# Reading a Binder Interface: A Minibinder for a DUF1508 Protein

The target was a DUF1508 domain-containing protein from Rhodobacterales, possibly a single domain of it.

Target sequence: MTKTPIYKFRLGLITATIWENDNFYSVDMTRSYKNSEGQWQNTTSYSHADLLNLAKCAERAENWIARKSNVS

Starting binder, 93 residues: SNELKALLAKSADELQAKLDAGKVKTYEQLEDVMGDAGGKIGKKFPKSRIFDMVNAASDAVMFDLVENGKDDEEKVKNALRQNIEILRKFAAQ

Co-folded model of the target and the binder:
Amino acid sequence: MTKTPIYKFRLGLITATIWENDNFYSVDMTRSYKNSEGQWQNTTSYSHADLLNLAKCAERAENWIARKSNVS
Amino acid sequence: SNELKALLAKSADELQAKLDAGKVKTYEQLEDVMGDAGGKIGKKFPKSRIFDMVNAASDAVMFDLVENGKDDEEKVKNALRQNIEILRKFAAQ
């Protein structure tokens, strides 16, 4: 678990992280929220208000991977 | 449509103010201010074709920055200037 992501980006509360593996890319997407104690937490449960930002993050991640695959 | 254009222009002005105040020097700071601006627009106008075009133009700028020098403060600032111009271009159409 010492691997540094190759690209990480945020749209509002949604963060996408792209990881390079030996022969494929993988993507983590999380939603940030403040708990009742005011601390920032992450979840993979998405509210209605964030779903289209999540979709845009997925599209951006796909575009990134496509570009990266064609650059070399 | 007019409300979206006003929000795009307002977002560009807020980003310009942060750039002028020296608040955006690192890639992480750039991603933070862009993520906040984009998140606000995306929540209010999630199905806008104009916002989709803004996102596509911004994504190309950010990809180029990451590939060519995200650790260079001047390149980070130039990417922010490019994003500001994208927002202003679509606000003015």

The site spanned a target strand (Y7 to L11), the loop residue G12, and a helical face running from L52 to K68, rich in basic side chains. The binder met it with helices 2 and 3 and the loop between them. All structures and binding outcomes here were computed, and none was measured in an assay.

Each mutant was built from, and compared with, the baseline: the best design up to that point.

## 1. Position 63

Mutating F to L at position 63 lowered predicted affinity. In helix 3, the binder's F63 had rested against target W64, R67 and V71. The mutant had no reliable pose, so a need for the aromatic ring could only be inferred.

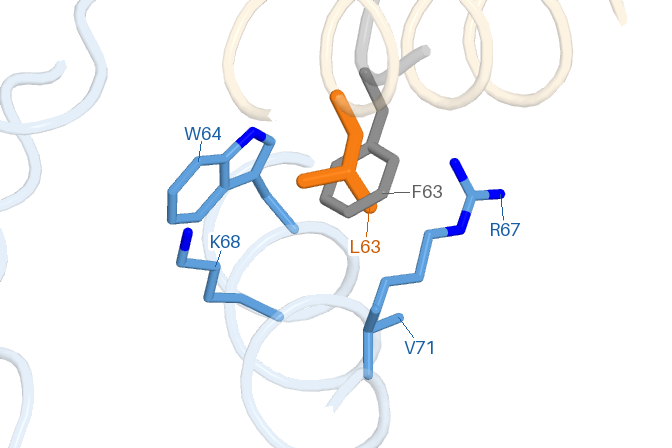
F to L at position 63 near target W64, R67, K68 and V71, with the old side chain gray, the new one orange and target residues blue. These views use one predicted model apiece and draw its polar contacts as dashes; some don't hold up in repeat predictions, and the text doesn't count them.

## 2. Position 59

Once D to E at position 59 was in the sequence, predicted affinity was about the same. This helix 3 residue still lay against target R60, but exchanged salt bridges to target R60 and R67 for a hydrogen bond to target N63. Binder E31 also gained a hydrogen bond to target Y7, so gains may have offset losses. The baseline stayed.

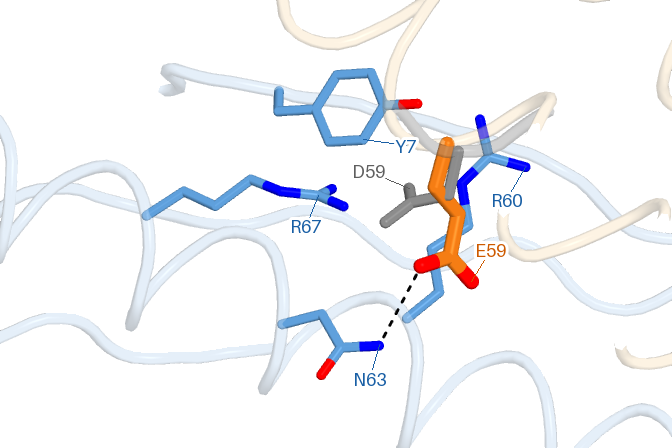
D to E at position 59, with target Y7, R60, N63 and R67.

## 3. Positions 32 and 43

With D to N at position 32 and K to L at position 43, modelled binding held roughly steady. In helix 2, binder N32 kept its backbone hydrogen bond to target R10, while another hydrogen bond replaced the salt bridge. Binder L43 touched target A49, where K43 had paired with target D50. Neither mutation was kept.

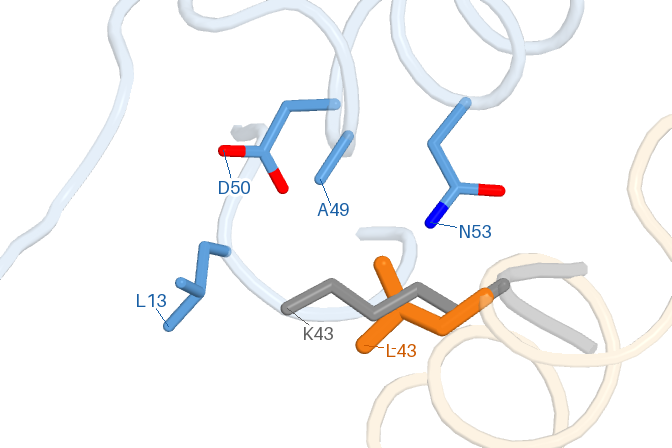
K to L at position 43, with target L13, A49, D50 and N53.

## 4. Position 60

Mutating A to Q at position 60 raised predicted affinity. The binder's alanine, in helix 3, had only grazed target R67; the longer, polar glutamine hydrogen-bonded to it. Binder M62 also settled against target W64, and binder E67 against target Y7, suggesting a better-seated helix. This mutant became the baseline.

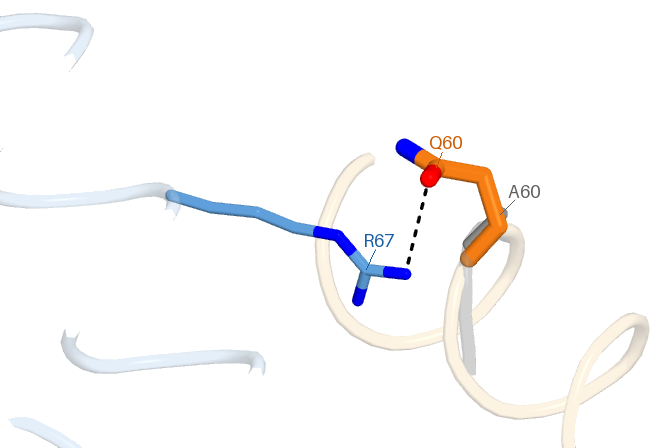
A to Q at position 60, with target R67.

## 5. Position 52

Once D to F at position 52 was in place, predicted affinity was far lower. Binder D52, in helix 3, had formed a salt bridge with target K56, which a bulky, uncharged ring could not reproduce. That loss was a plausible cause, although the mutant could not be placed reliably on the target.

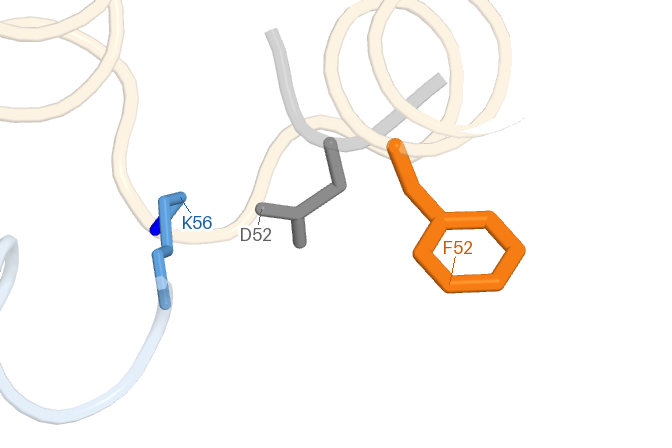
D to F at position 52, with target K56.

## 6. Positions 31 and 59

With E to R at position 31 and D to P at position 59, modelled binding weakened sharply. Binder E31, in helix 2, had touched target F9 and hydrogen-bonded to the backbone of target R10. Binder D59 had engaged target R60, W64 and R67. No dependable pose emerged. Arginine brought positive charge to a basic site, and proline tends to disrupt helices, so either could have been responsible.

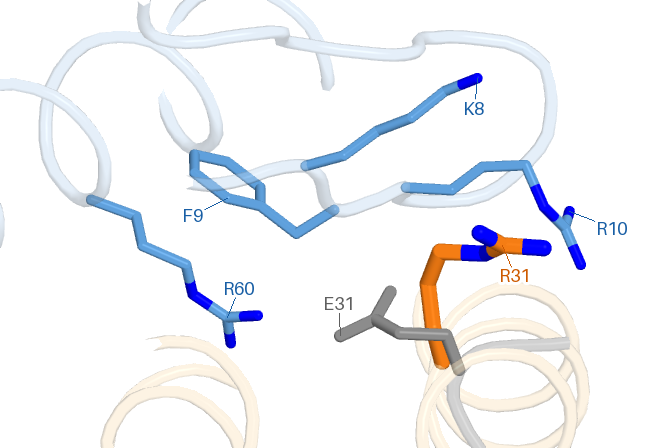
E to R at position 31, with the mutant laid onto the earlier pose beside target K8, F9, R10 and R60.

## 7. Positions 59 and 67

Mutating D to E at position 59 and E to K at position 67 greatly reduced predicted affinity. Binder E59 retained a salt bridge to target R67 but lost target W64. In helix 3, binder E67 had engaged target Y7 and K68, whereas K67 merely brushed target V71. Binder Y27 and E31 also lost hydrogen bonds to the target strand. The charge reversal was the likelier culprit, since E59 had been tolerated alone, though on an earlier baseline.

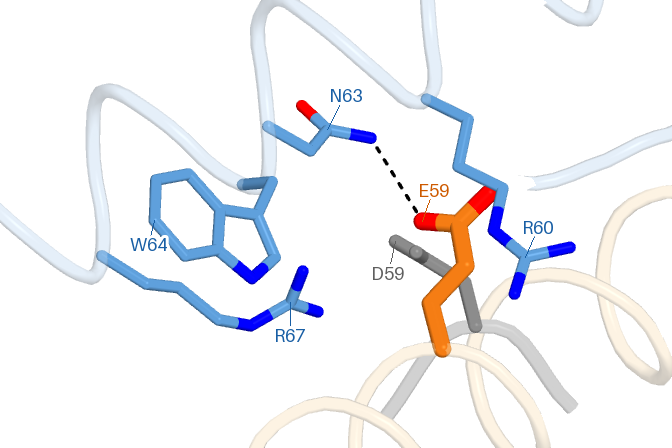
D to E at position 59, with target R60, N63, W64 and R67.

## 8. Positions 35 and 42

Once G to A at position 35 and G to L at position 42 were introduced, predicted affinity was much lower. In helix 2, binder G35 had shared a backbone hydrogen bond with target G12, and binder G42 had skimmed target N53. The binder shifted: A35 lay against target Y7 and W64, L42 found no stable partner, and hydrogen bonds to the strand disappeared. Either added side chain may have obstructed the close approach that glycine allowed.

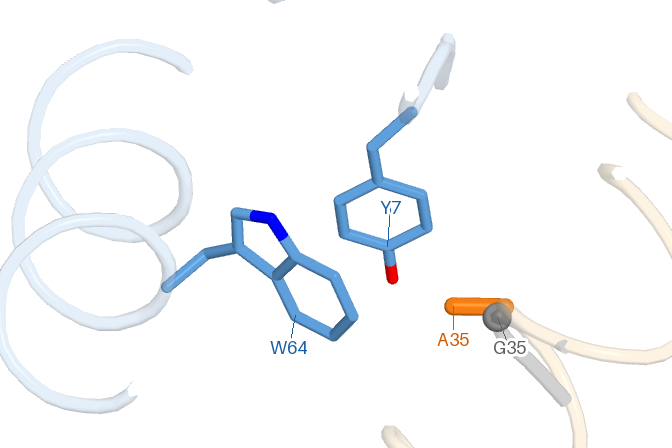
G to A at position 35, with the old binder laid onto the new pose beside target Y7 and W64.

## 9. Position 63

With F to L at position 63, now alongside Q60, modelled binding weakened greatly. In this baseline the binder's ring had lain against target Y7, W64 and R67, aromatic and cationic partners that suit phenylalanine. Leucine again yielded no trustworthy pose.

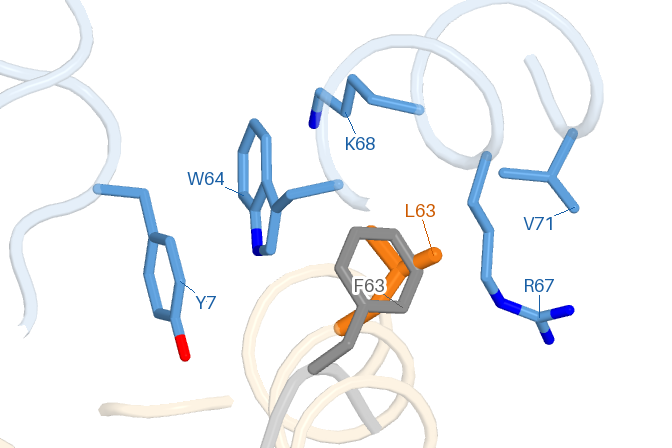
F to L at position 63, with target Y7, W64, R67, K68 and V71.

## 10. Positions 47 and 51

Mutating K to G at position 47 and F to T at position 51 lowered predicted affinity. The binder's loop residue K47 had leaned on target L52, and F51 in helix 3 on target K56. Glycine made no lasting contact and threonine hardly reached K56. Reduced packing probably mattered, but the two effects could not be separated.

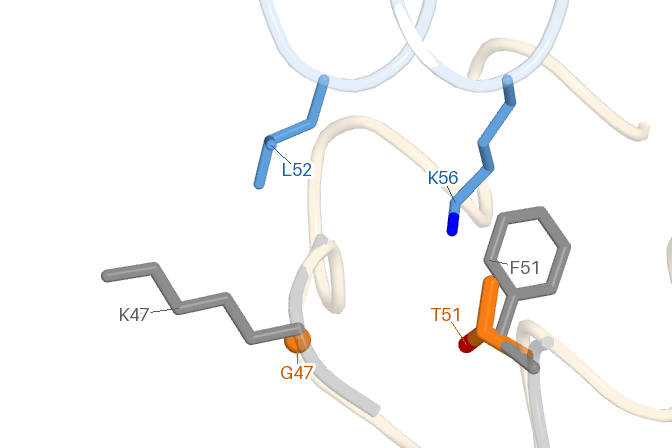
K to G at position 47 and F to T at position 51, with target L52 and K56.

## 11. Position 32

Once D to N at position 32 was introduced alone, predicted affinity was lower. The backbone hydrogen bond to target R10 survived, but the salt bridge went, as did binder Y27's bond to the backbone of target K8. In mutant 3, a different background, N32 had made an extra hydrogen bond to R10, which may explain its tolerance there.

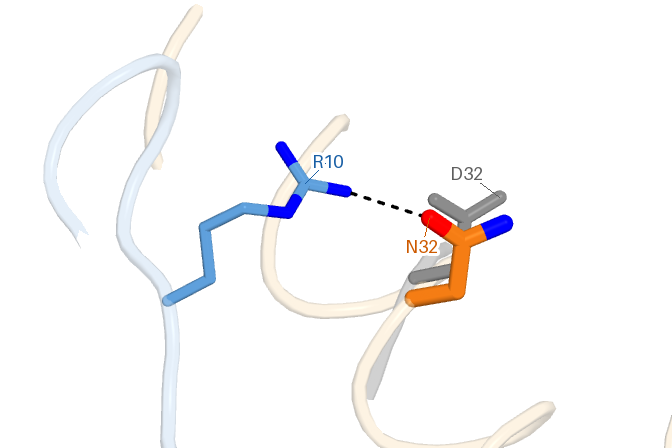
D to N at position 32, with target R10.

## 12. Position 32

With D to G at position 32, modelled binding weakened markedly. Again only the backbone bond to target R10 remained. Binder D59 also lost target W64 and R67, although binder D64 paired with that arginine. Glycine removed the charge and may have loosened helix 2, which would fit a larger penalty than asparagine's.

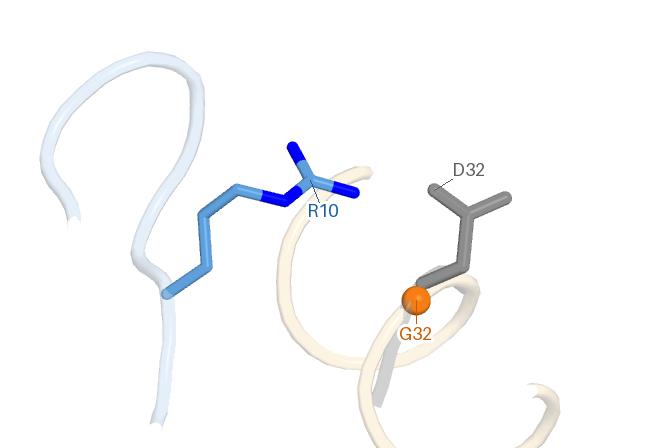
D to G at position 32, with target R10.

## 13. Position 67

Mutating E to V at position 67 decreased predicted affinity. The binder's glutamate had hydrogen-bonded to target Y7 and paired with target K68; valine held neither. Binder D59 and M62 also left target W64, and binder F63 exchanged target Y7 for K68. A long acidic side chain seemed to steady this end of helix 3.

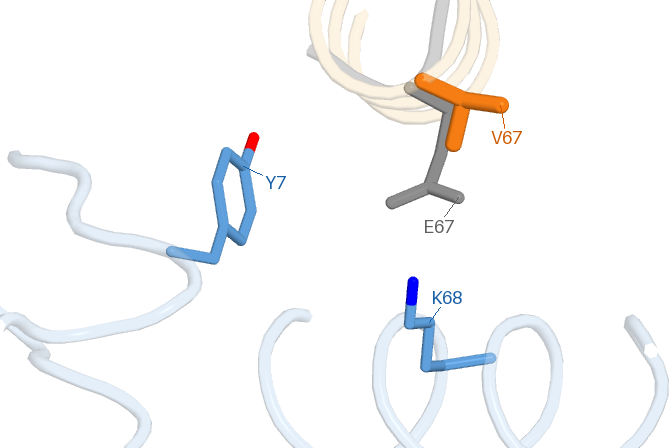
E to V at position 67, with target Y7 and K68.

## 14. Positions 46 and 55

Once P to V at position 46 and N to F at position 55 were in the sequence, predicted affinity was higher. In the binder's loop, V46 kept contact with target L52 and packed against target K56, replacing a backbone hydrogen bond. In helix 3, binder N55 had scarcely met target K56 and R60; F55 lay against both, made a backbone hydrogen bond to R60, and reached target L11, as binder F51 now did. Greater nonpolar burial probably helped, though neither mutation was tested alone. Both entered the baseline.

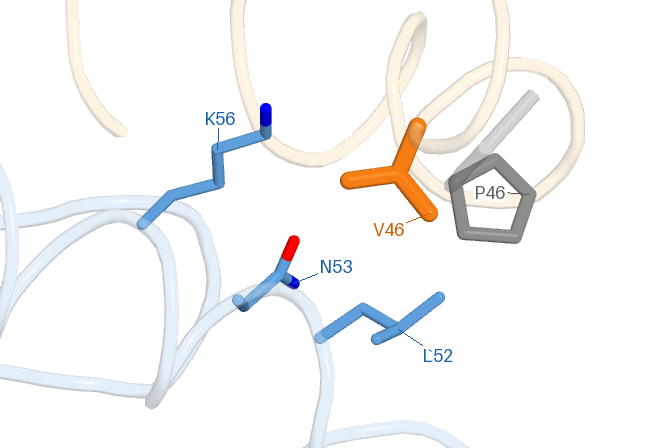
P to V at position 46, with target L52, N53 and K56.

## 15. Position 63

With F to L at position 63 on this new baseline, modelled binding weakened steeply. Binder L63 did touch target Y7, N63, W64 and R67, but binder E67 abandoned target Y7 and K68 for target R67. Leucine could evidently reach the same neighbors, yet apparently could not support the arrangement that the flat ring had.

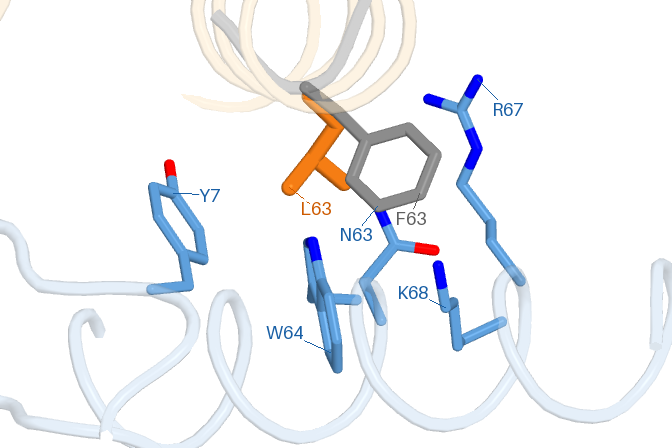
F to L at position 63, with target Y7, N63, W64, R67 and K68.

## 16. Positions 46 and 55

Mutating V to M at position 46 and F to H at position 55 cut predicted affinity substantially. Binder M46 added contact with target N53. The more polar H55 stayed against target K56 and R60 but lost target L11 and the backbone bond, while binder F51 lost L11 and K56. Disruption of this nonpolar cluster was a likely cause, with the blame unresolved between the mutations.

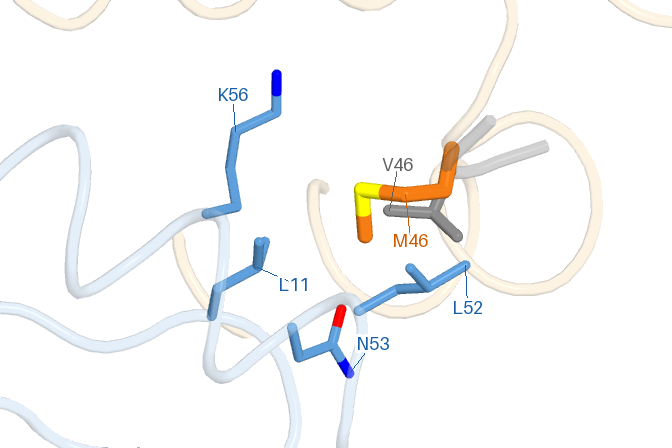
V to M at position 46, with target L11, L52, N53 and K56.

## 17. Position 39

Once G to A at position 39 was in place, predicted affinity was far lower. Both residues, in the binder's helix 2, only lightly touched target L11 and G12, so the contacts did not explain the drop. Perhaps even a methyl group was too large here.

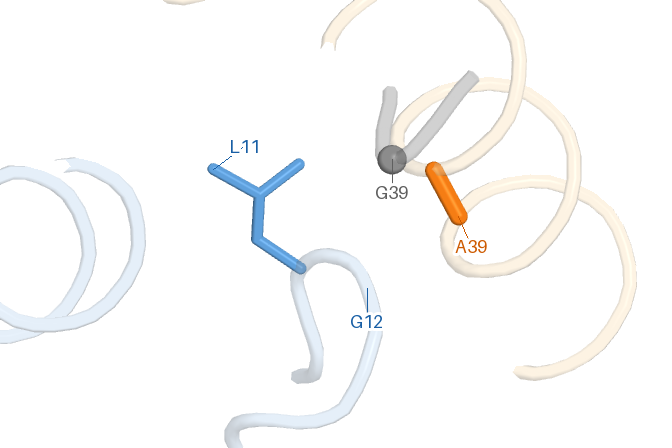
G to A at position 39, with target L11 and G12.

## 18. Position 31

With E to T at position 31, modelled binding improved. Binder E31 had touched target F9 and hydrogen-bonded to the backbone of target R10, whereas T31 just grazed target K8 and R10. Those diminished contacts offered no explanation for the gain. This mutant became the baseline.

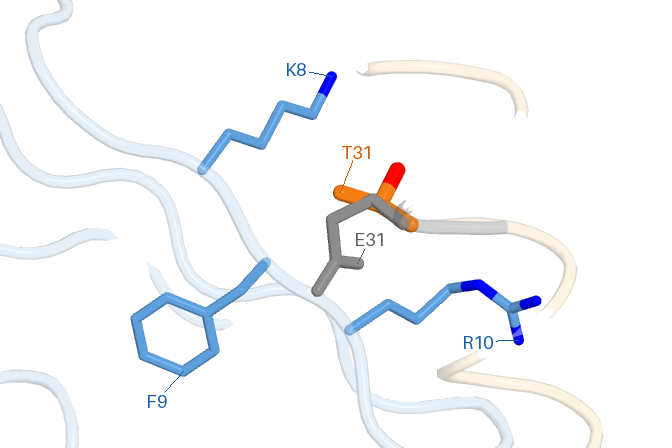
E to T at position 31, with target K8, F9 and R10.

## What the target wanted from a binder

The best design carried T31, V46, F55 and Q60. It was predicted to bind far better than the starting design, with a confidently modelled interface.

Final sequence: SNELKALLAKSADELQAKLDAGKVKTYEQLTDVMGDAGGKIGKKFVKSRIFDMVFAASDQVMFDLVENGKDDEEKVKNALRQNIEILRKFAAQ

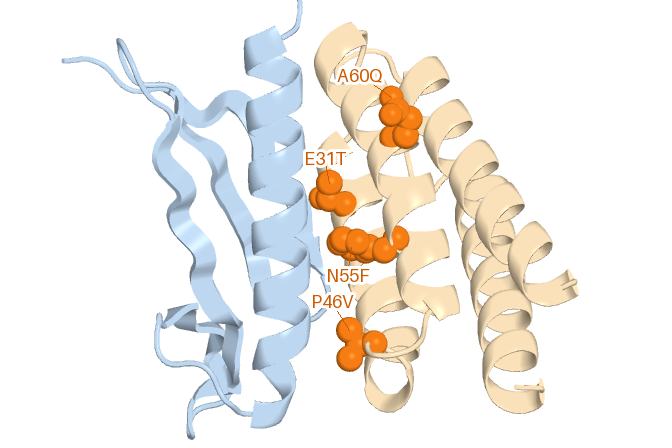
The final complex, with the target pale blue, the binder pale orange and side chains that differ from the start as orange spheres.

Along the target strand, the predictions favored acidic binder D32 at target R10, accompanied by D36, with backbone bonds through binder Y27 and G35. Threonine was preferred to glutamate at binder position 31. Glycine was favored at 39 and, less certainly, at 35 and 42.

Around target L11, L52, K56 and R60, they favored packing from binder V46, K47, F51 and F55, with D52 supplying a countercharge to K56. Around target Y7, W64 and R67, they favored aromatic binder F63, flanked by nonpolar M62 and V66, together with acidic D59 and E67 and hydrogen-bonding Q60.

The changes to avoid, according to these predictions, were leucine at binder position 63, loss of the acid at 32, 52 or 67, and added bulk at the helix 2 glycines. Proline in helix 3, new positive charges and smaller residues at 47, 51 or 55 were also suspect, although they were tested only in pairs.